Target, a Nudix hydrolase domain-containing protein from a Flavobacteriales bacterium: MRKDIHIPKVEGVSMAVVKETDNVDAEWGVYLINHKTVELKNIIVASKGYGNINDEEIKTSTLRHFHDEVGANSFQKIEKIMPDVFGLNNEYMLTFYIDGVIHDRKYIFVPDSVLEDNLIQIPLVERPGILIR

Starting design, a 67-residue minibinder: NEAERLIERHFGDDPPEEFVRVMKKFIKFLKRSLKKSDDEKFKKVLKALIKVAEKYLEKYKEILKNQ

This is the structural model for those sequences.
């Protein structure tokens, strides 16, 4: 159980599900996007899926990704994501440091939010996707 | 205690086997970060985090040995 219930709100750091190719069976990726003018250091992302598909409860294993840094006005691909999990909650727990100060935020792509009709041009990545600002 | 909160937040719900596997990777990542850093304030944060992470790793290794 998480003990840090008073985490400051993170602004200027987004997560996106990005359509990486234009074809019907396109590959998709999850991206961390740093809109700030400062570097993020020591990034930790924990990703997991949960919910119901066809009335069946599903919980995926948790995957962890570590990155040394993400530069100012830059982005980092975190993982590949498969369309067959778009019907789940896809949760990303992000932690990073700025000037030795820890920041974290939870991002949740809710069930069926990743839809072709909802795609926008994702800033910096410049590909279609679904953005959580 | 900030280091403990981070580890519990990201790893606290893992089964012991997965905790050990991922914690080894995390410690390796932190040690690499420590070598690359030229920021003395951040180095102190990394050293504290590594120390706590190694303590948790040894604790969970003992749990696995006693199963």
């Amino acid at each position: 159980m998480r003990k840090d219930i008073h985490i400051p709100k993170v602004e200027g750091v987004s997560m996106a599900v990005v359509k990486e190719t234009d074809n019907v069976d396109a590959e998709w990726g999850v991206y961390l996007i740093n809109h700030k003018t400062v570097e993020l250091k020591n990034i930790i992302v924990a990703s997991k899926g949960y919910g119901n598909i066809n009335d069946e409860e599903i919980k995926t294993s948790t995957l962890r990704h570590f990155h040394d840094e993400v530069g100012a006005n830059s982005f980092q691909k975190i993982e590949k994501i498969m369309p067959d999990v778009f019907g789940l909650n896809n949760e990303y727990m992000l932690t990073f440091y700025i000037d030795g100060v820890i920041h974290d935020r939870k991002y949740i792509f809710v069930p069926d939010s990743v839809l072709e009709d909802n795609l926008i041009q994702i800033p910096l990545v410049e590909r279609p996707g679904i953005l959580i600002r | 205690n900030e280091a403990e909160r981070l580890i519990e937040r990201h790893f606290g719900d893992d089964p012991p086997e997965e905790f050990v596997r991922v914690m080894k990777k995390f410690i390796k990542f932190l040690k690499r970060s420590l070598k690359k850093s030229d920021d003395e304030k951040f180095k102190k944060v990394l050293k504290a985090l590594i120390k706590v992470a190694e303590k948790y790793l040894e604790k969970y290794k003992e749990i696995l040995k006693n199963q």

The site lay across several target strands and their adjoining loops. Target I44, F66, M93, Y97 and I102 offered nonpolar surface, accompanied by polar N42 and T95 and charged K41, R64, D68, D99 and D104. The binder met it with three helices and the loop between the first two.

All structures and effects on binding described here were predicted by a model, and none was tested experimentally. Each variant carried one or more swaps in the binder and was compared with the current lead, the best design up to that point.

The swap V45→I is expected to help binding, and this variant became the current lead. In helix 3, valine had rested against target Y97. Isoleucine kept that contact and also reached target G100, so its extra carbon probably filled space beside the loop.

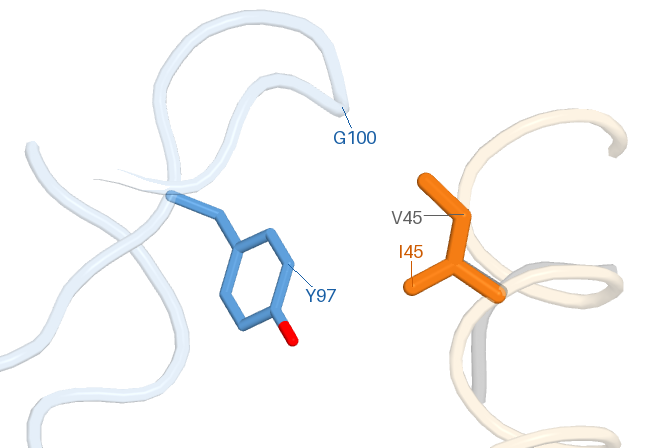
V45→I beside target Y97 and G100, with the old side chain in gray, the new one in orange and target residues in blue. Here and below, any dashes link polar atoms that lie close in one sampled model; only those that persist from model to model count as bonds in the text.

R9→H, in helix 1, is expected to make little difference and was not kept. Arginine had lain against target M93 and formed a salt bridge with target D104. The shorter, largely neutral histidine retained only the methionine contact, suggesting that this charge pair contributed little on balance.

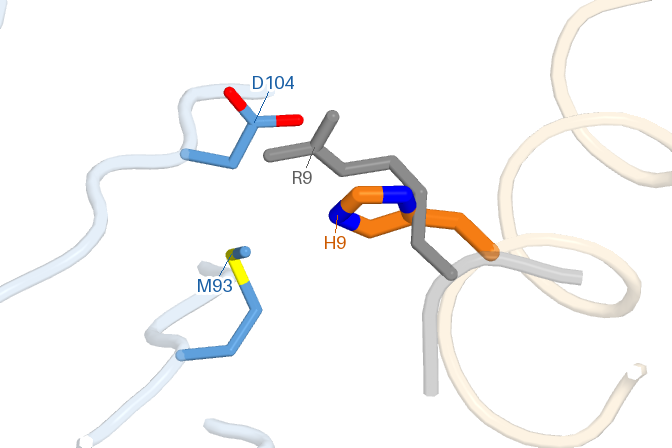
R9→H with target M93 and D104.

In helix 3, L49→F is expected to hurt greatly. Leucine had only grazed target Y97, and the variant could not be placed reliably on the target. A rigid ring may have disturbed packing among the binder's helices, although the contacts did not establish a cause.

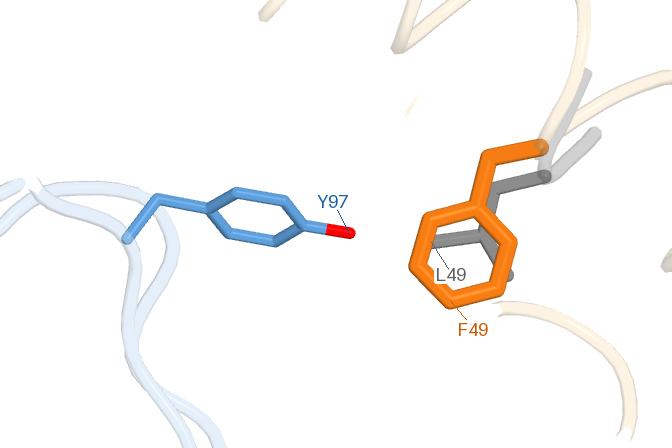
L49→F near target Y97.

No appreciable change is expected from F29→Y, and the current lead stood. This helix 2 phenylalanine had touched target N42, F66, H67 and D68. Tyrosine stayed against F66 and H67 and made hydrogen bonds to N42 and the H67 backbone, but no longer packed against D68. The new bonds may have merely offset lost packing and the cost of taking a hydroxyl out of water.

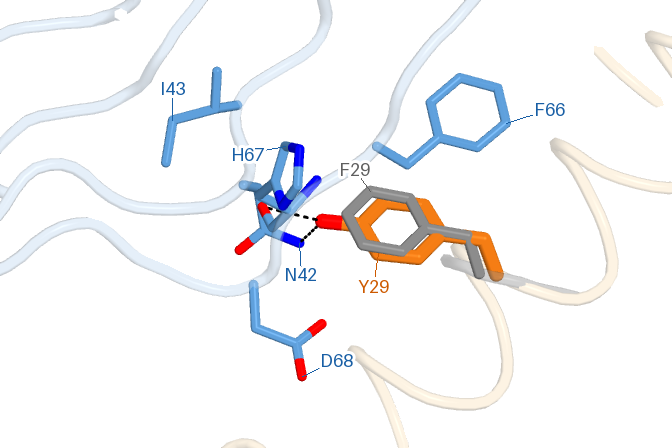
F29→Y among target N42, I43, F66, H67 and D68.

The neighbouring swap L30→M is expected to hurt substantially. Leucine had made marginal contact with target N42, and methionine found no consistent partner. Elsewhere, binder L6 lost target I44 and binder F11 lost target F66. These changes in helix 1 suggested that L30, in helix 2, helped position other residues for binding.

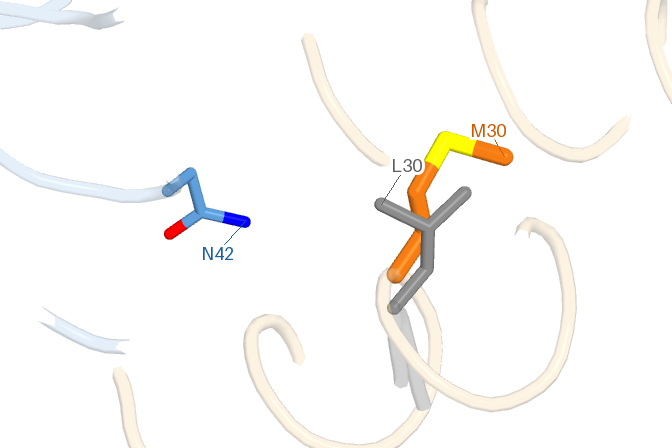
L30→M near target N42.

V22→K is expected to hurt severely. Valine in helix 2 had packed against target R64, whereas the lysine variant yielded no dependable binding geometry. Replacing a compact nonpolar group with a long, positive side chain beside an arginine plausibly cost packing and added repulsion.

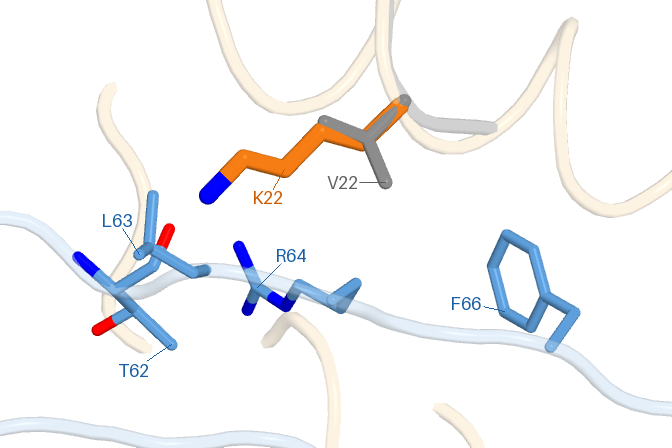
V22→K, with the variant laid onto the earlier design's pose, beside target T62, L63, R64 and F66.

Together, F11→W/F42→Y are expected to leave binding about the same, and neither was retained. Tryptophan in helix 1 contacted target R64 and F66, as phenylalanine had. In helix 3, tyrosine kept target K41 and N42, gave up target Y97, and hydrogen-bonded to target D68 and the N42 backbone. Binder R9 gained packing against target D104, while binder F29 lost target N42. Both positions seemed to accept another aromatic ring, though opposing effects could have cancelled.

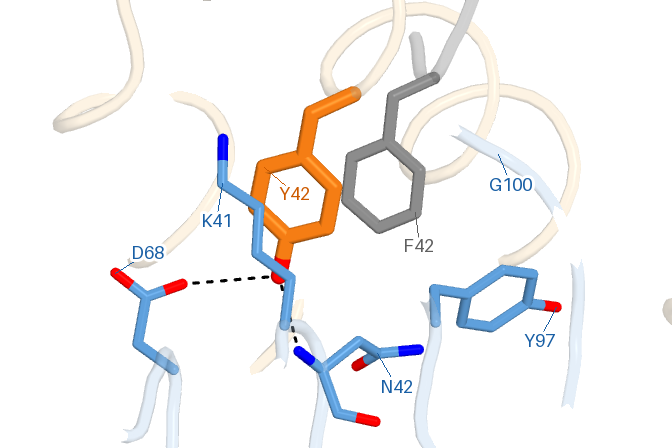
F42→Y with target K41, N42, D68, Y97 and G100.

F11→L is expected to hurt. Phenylalanine had spanned target R64 and F66, but leucine reached only R64. Since both phenylalanine and tryptophan had touched F66, the position probably needed the reach of an aromatic ring as well as a nonpolar surface.

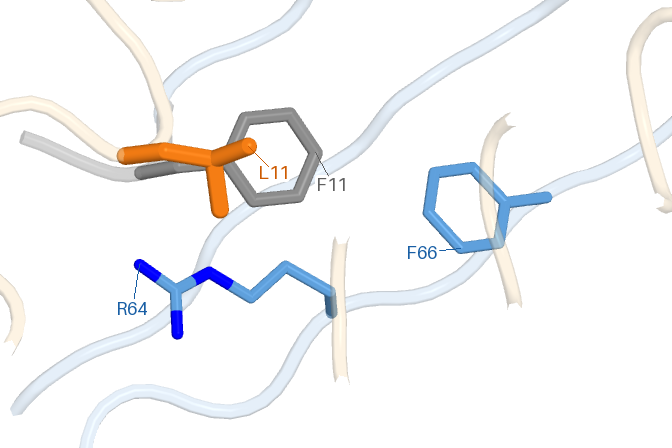
F11→L beside target R64 and F66.

Near the start of helix 1, E2→G is expected to hurt markedly. Glutamate had lain against target I102, presumably through its methylene groups, and glycine scarcely reached it. Binder R9 gained packing against target D104 without making up the loss. Glycine's flexibility may also have frayed the end of the helix.

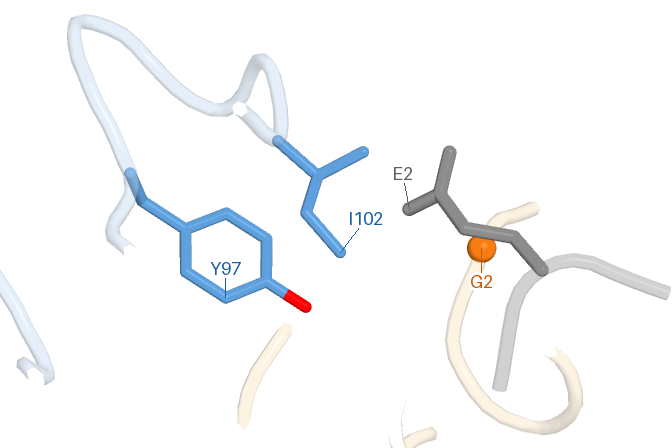
E2→G with target Y97 and I102.

The variant carrying V22→G is expected to hurt binding considerably. Removing the side chain abolished its contact with target R64, and binder F11 also came away from target F66. Glycine may have both left a gap and loosened helix 2. Taken with the lysine variant, this pointed to a need for compact nonpolar bulk here.

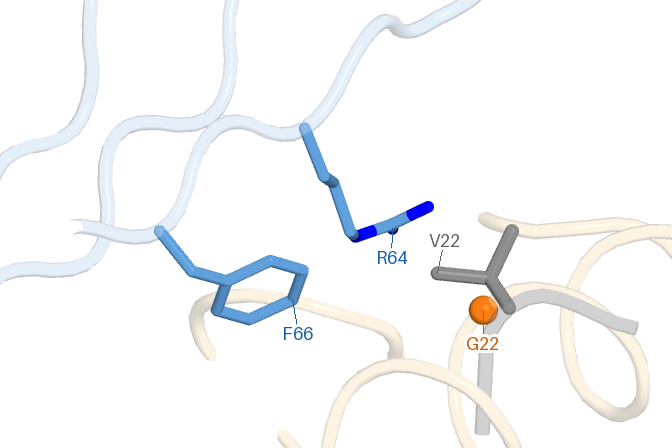
V22→G near target R64 and F66.

D14→W, in the loop after helix 1, is expected to hurt greatly. Aspartate had formed a salt bridge with target R64, and with tryptophan the model found no convincing arrangement of the complex. The large indole may have fitted poorly in the loop, but this variant could not separate added bulk from lost charge.

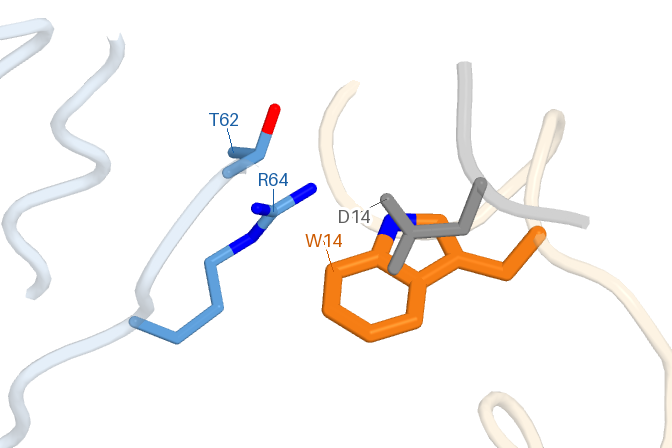
D14→W beside target T62 and R64.

F42→E is expected to hurt by a wide margin. The ring had packed against target K41, N42 and Y97. Glutamate instead formed a salt bridge with that lysine and a hydrogen bond with the asparagine. These polar bonds apparently could not replace a broad aromatic surface, which tyrosine had preserved.

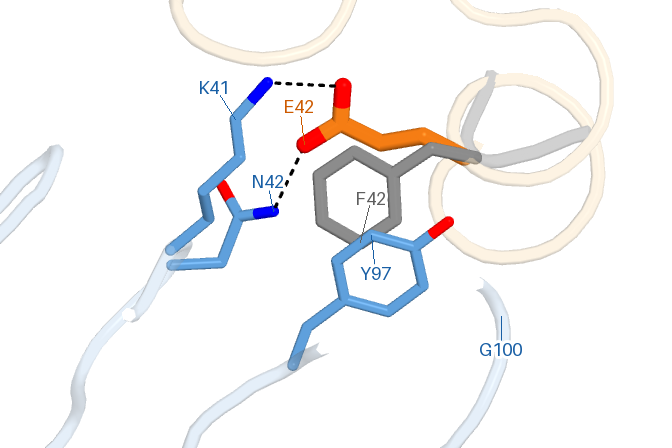
F42→E among target K41, N42, Y97 and G100.

The pair H10→L/P15→D is expected to have little net effect and was not carried forward. Histidine in helix 1 had contacted target I44, M93 and T95, with a hydrogen bond to T95. Leucine kept only I44 and the position's backbone hydrogen bond to target R64, and binder L6 lost its own contact with I44. Neither proline nor aspartate at loop position 15 engaged the target steadily. The contacts did not explain why these losses were tolerated.

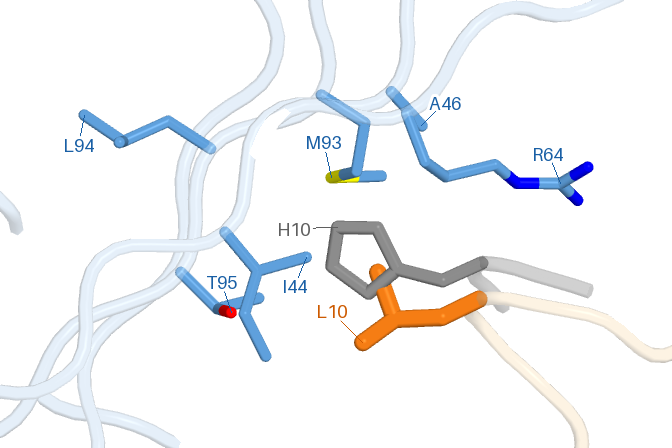
H10→L with target I44, A46, R64, M93, L94 and T95.

L6→V is expected to help, and it joined I45 in the current lead. Leucine in helix 1 had packed against target I44 and I102, whereas valine only brushed those residues and target Y97. Lighter contact did not itself account for the gain. One possibility was that the smaller side chain let neighbouring residues settle more comfortably.

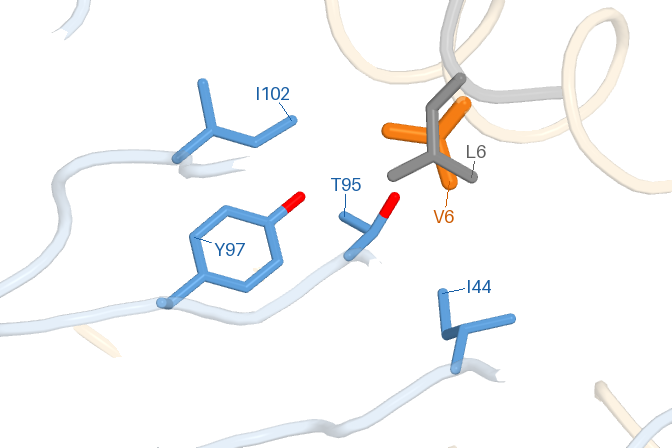
L6→V near target I44, T95, Y97 and I102.

In combination, E2→A/K36→P are expected to hurt severely. Binder E2 had contacted target I102, and binder K36 in helix 2 had paired with target D68. The variant had no trustworthy placement on the target. Proline lacks the backbone hydrogen bond donor that a helix uses, and alanine has little reach, so either swap could have contributed.

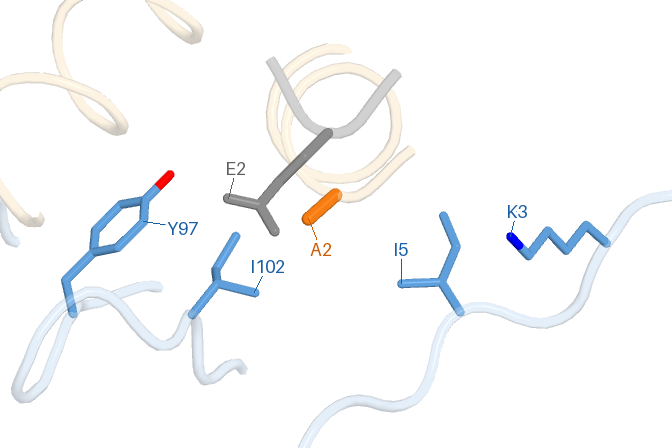
E2→A with target K3, I5, Y97 and I102.

In helix 2, S33→L is expected to help, and this variant became the current lead. Serine had hydrogen-bonded to target D68 in the preceding lead, while leucine packed against target N42 and D68. Binder R9 and K36 gained packing against target D104 and D68, respectively, although binder F42 lost target Y97. Leucine's larger surface and stronger preference for helices may have outweighed the hydrogen bond, even beside polar residues.

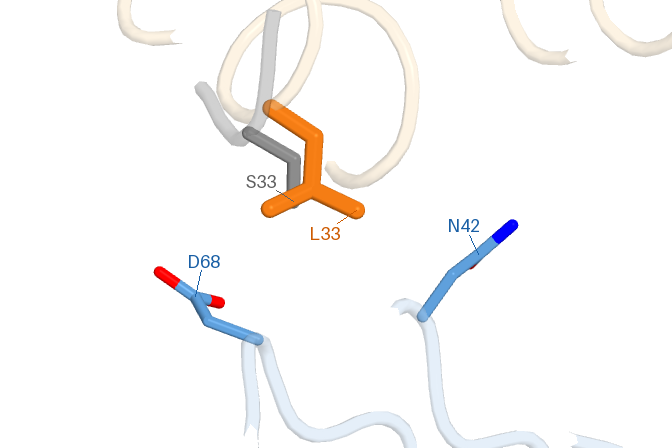
S33→L beside target N42 and D68.

L30→A/K41→H is expected to hurt substantially. Alanine lost leucine's faint contact with target N42. Binder K41 in helix 3 had hydrogen-bonded to the backbone of target D99, whereas histidine only skimmed D99 and target G100. Binder H10 also lost target L94, while binder R9 gained a salt bridge with target D104. The result was consistent with a structural role for L30, but the two swaps could not be assessed separately.

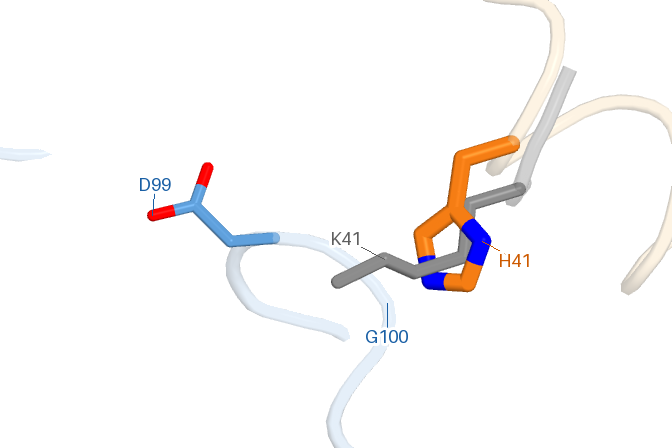
Binder K41→H near target D99 and G100.

D14→A/F29→W is expected to help, and both swaps were kept. Alanine gave up the salt bridge with target R64, but binder D13 and E18 each formed one, and D13 also hydrogen-bonded to target T62. Tryptophan kept packing against target N42, F66 and H67, extended to target I44, and exchanged packing against target D68 for a hydrogen bond. Binder K36 lost its packing against D68, and binder K41 lost its bond to the backbone of target D99. The benefit could have come from the larger ring, the rearranged charge pairs or both.

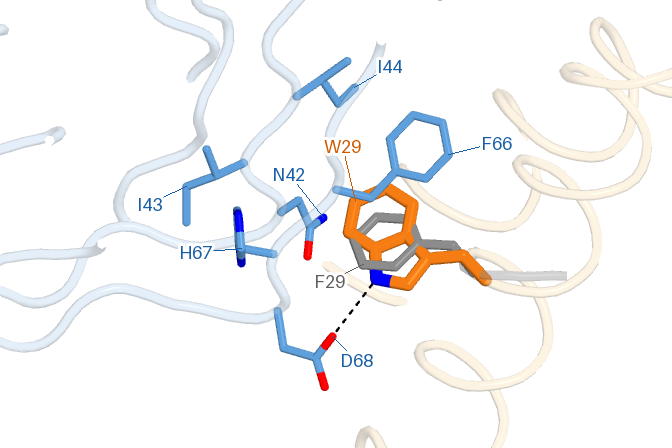
F29→W among target N42, I43, I44, F66, H67 and D68.

That variant was the best design overall: NEAERVIERHFGDAPPEEFVRVMKKFIKWLKRLLKKSDDEKFKKILKALIKVAEKYLEKYKEILKNQ

It carried L6→V/D14→A/F29→W/S33→L/V45→I. Together these swaps are expected to help greatly relative to the starting design, and the interface was modelled with confidence.

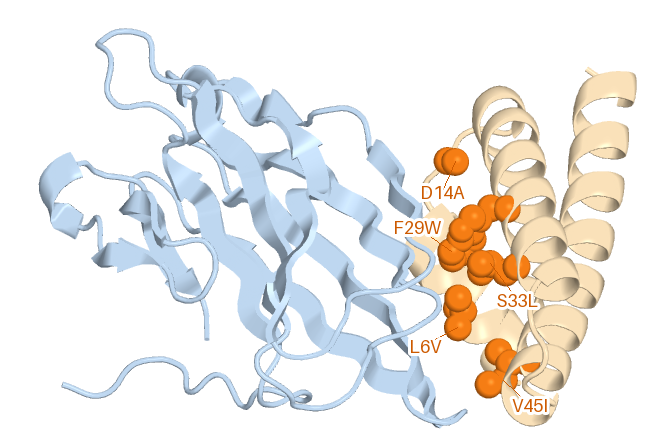
The final complex, with the target in pale blue, the binder in pale orange and side chains that differ from the start as orange spheres.

Overall, the predictions favored a binder that covered target I44, F66 and Y97 with aromatic and branched nonpolar side chains. Binder F11, F26 and W29 gathered around target F66, with the latter two also reaching target I44, although F26 was never varied and W29 was introduced only alongside A14. Binder F42 and I45 covered target Y97 and G100. Size preferences were local, with valine favored at binder positions 6 and 22, leucine at 33, and a side chain at 2 able to reach target I102. Binder H10 lay over target I44 and M93 to T95, though leucine was tolerated there in a paired swap.

Complementary charges surrounded this center in the final model. Binder D13 and E18 paired with target R64, binder R32 and K36 with target D68, binder K41 with target D99, and binder R9 with target D104, although that last pair appeared dispensable. Added polar bonds did not by themselves ensure better predicted binding. The predictions disfavored removing the rings at binder positions 11 and 42, placing glycine at 2 or 22, setting lysine at 22 beside target R64, and putting tryptophan at loop position 14. Proline at 36 and histidine at 41 appeared only in unfavorable pairs. The predictions also favored leaving binder L30 and L49 intact, even though both had hardly touched the target.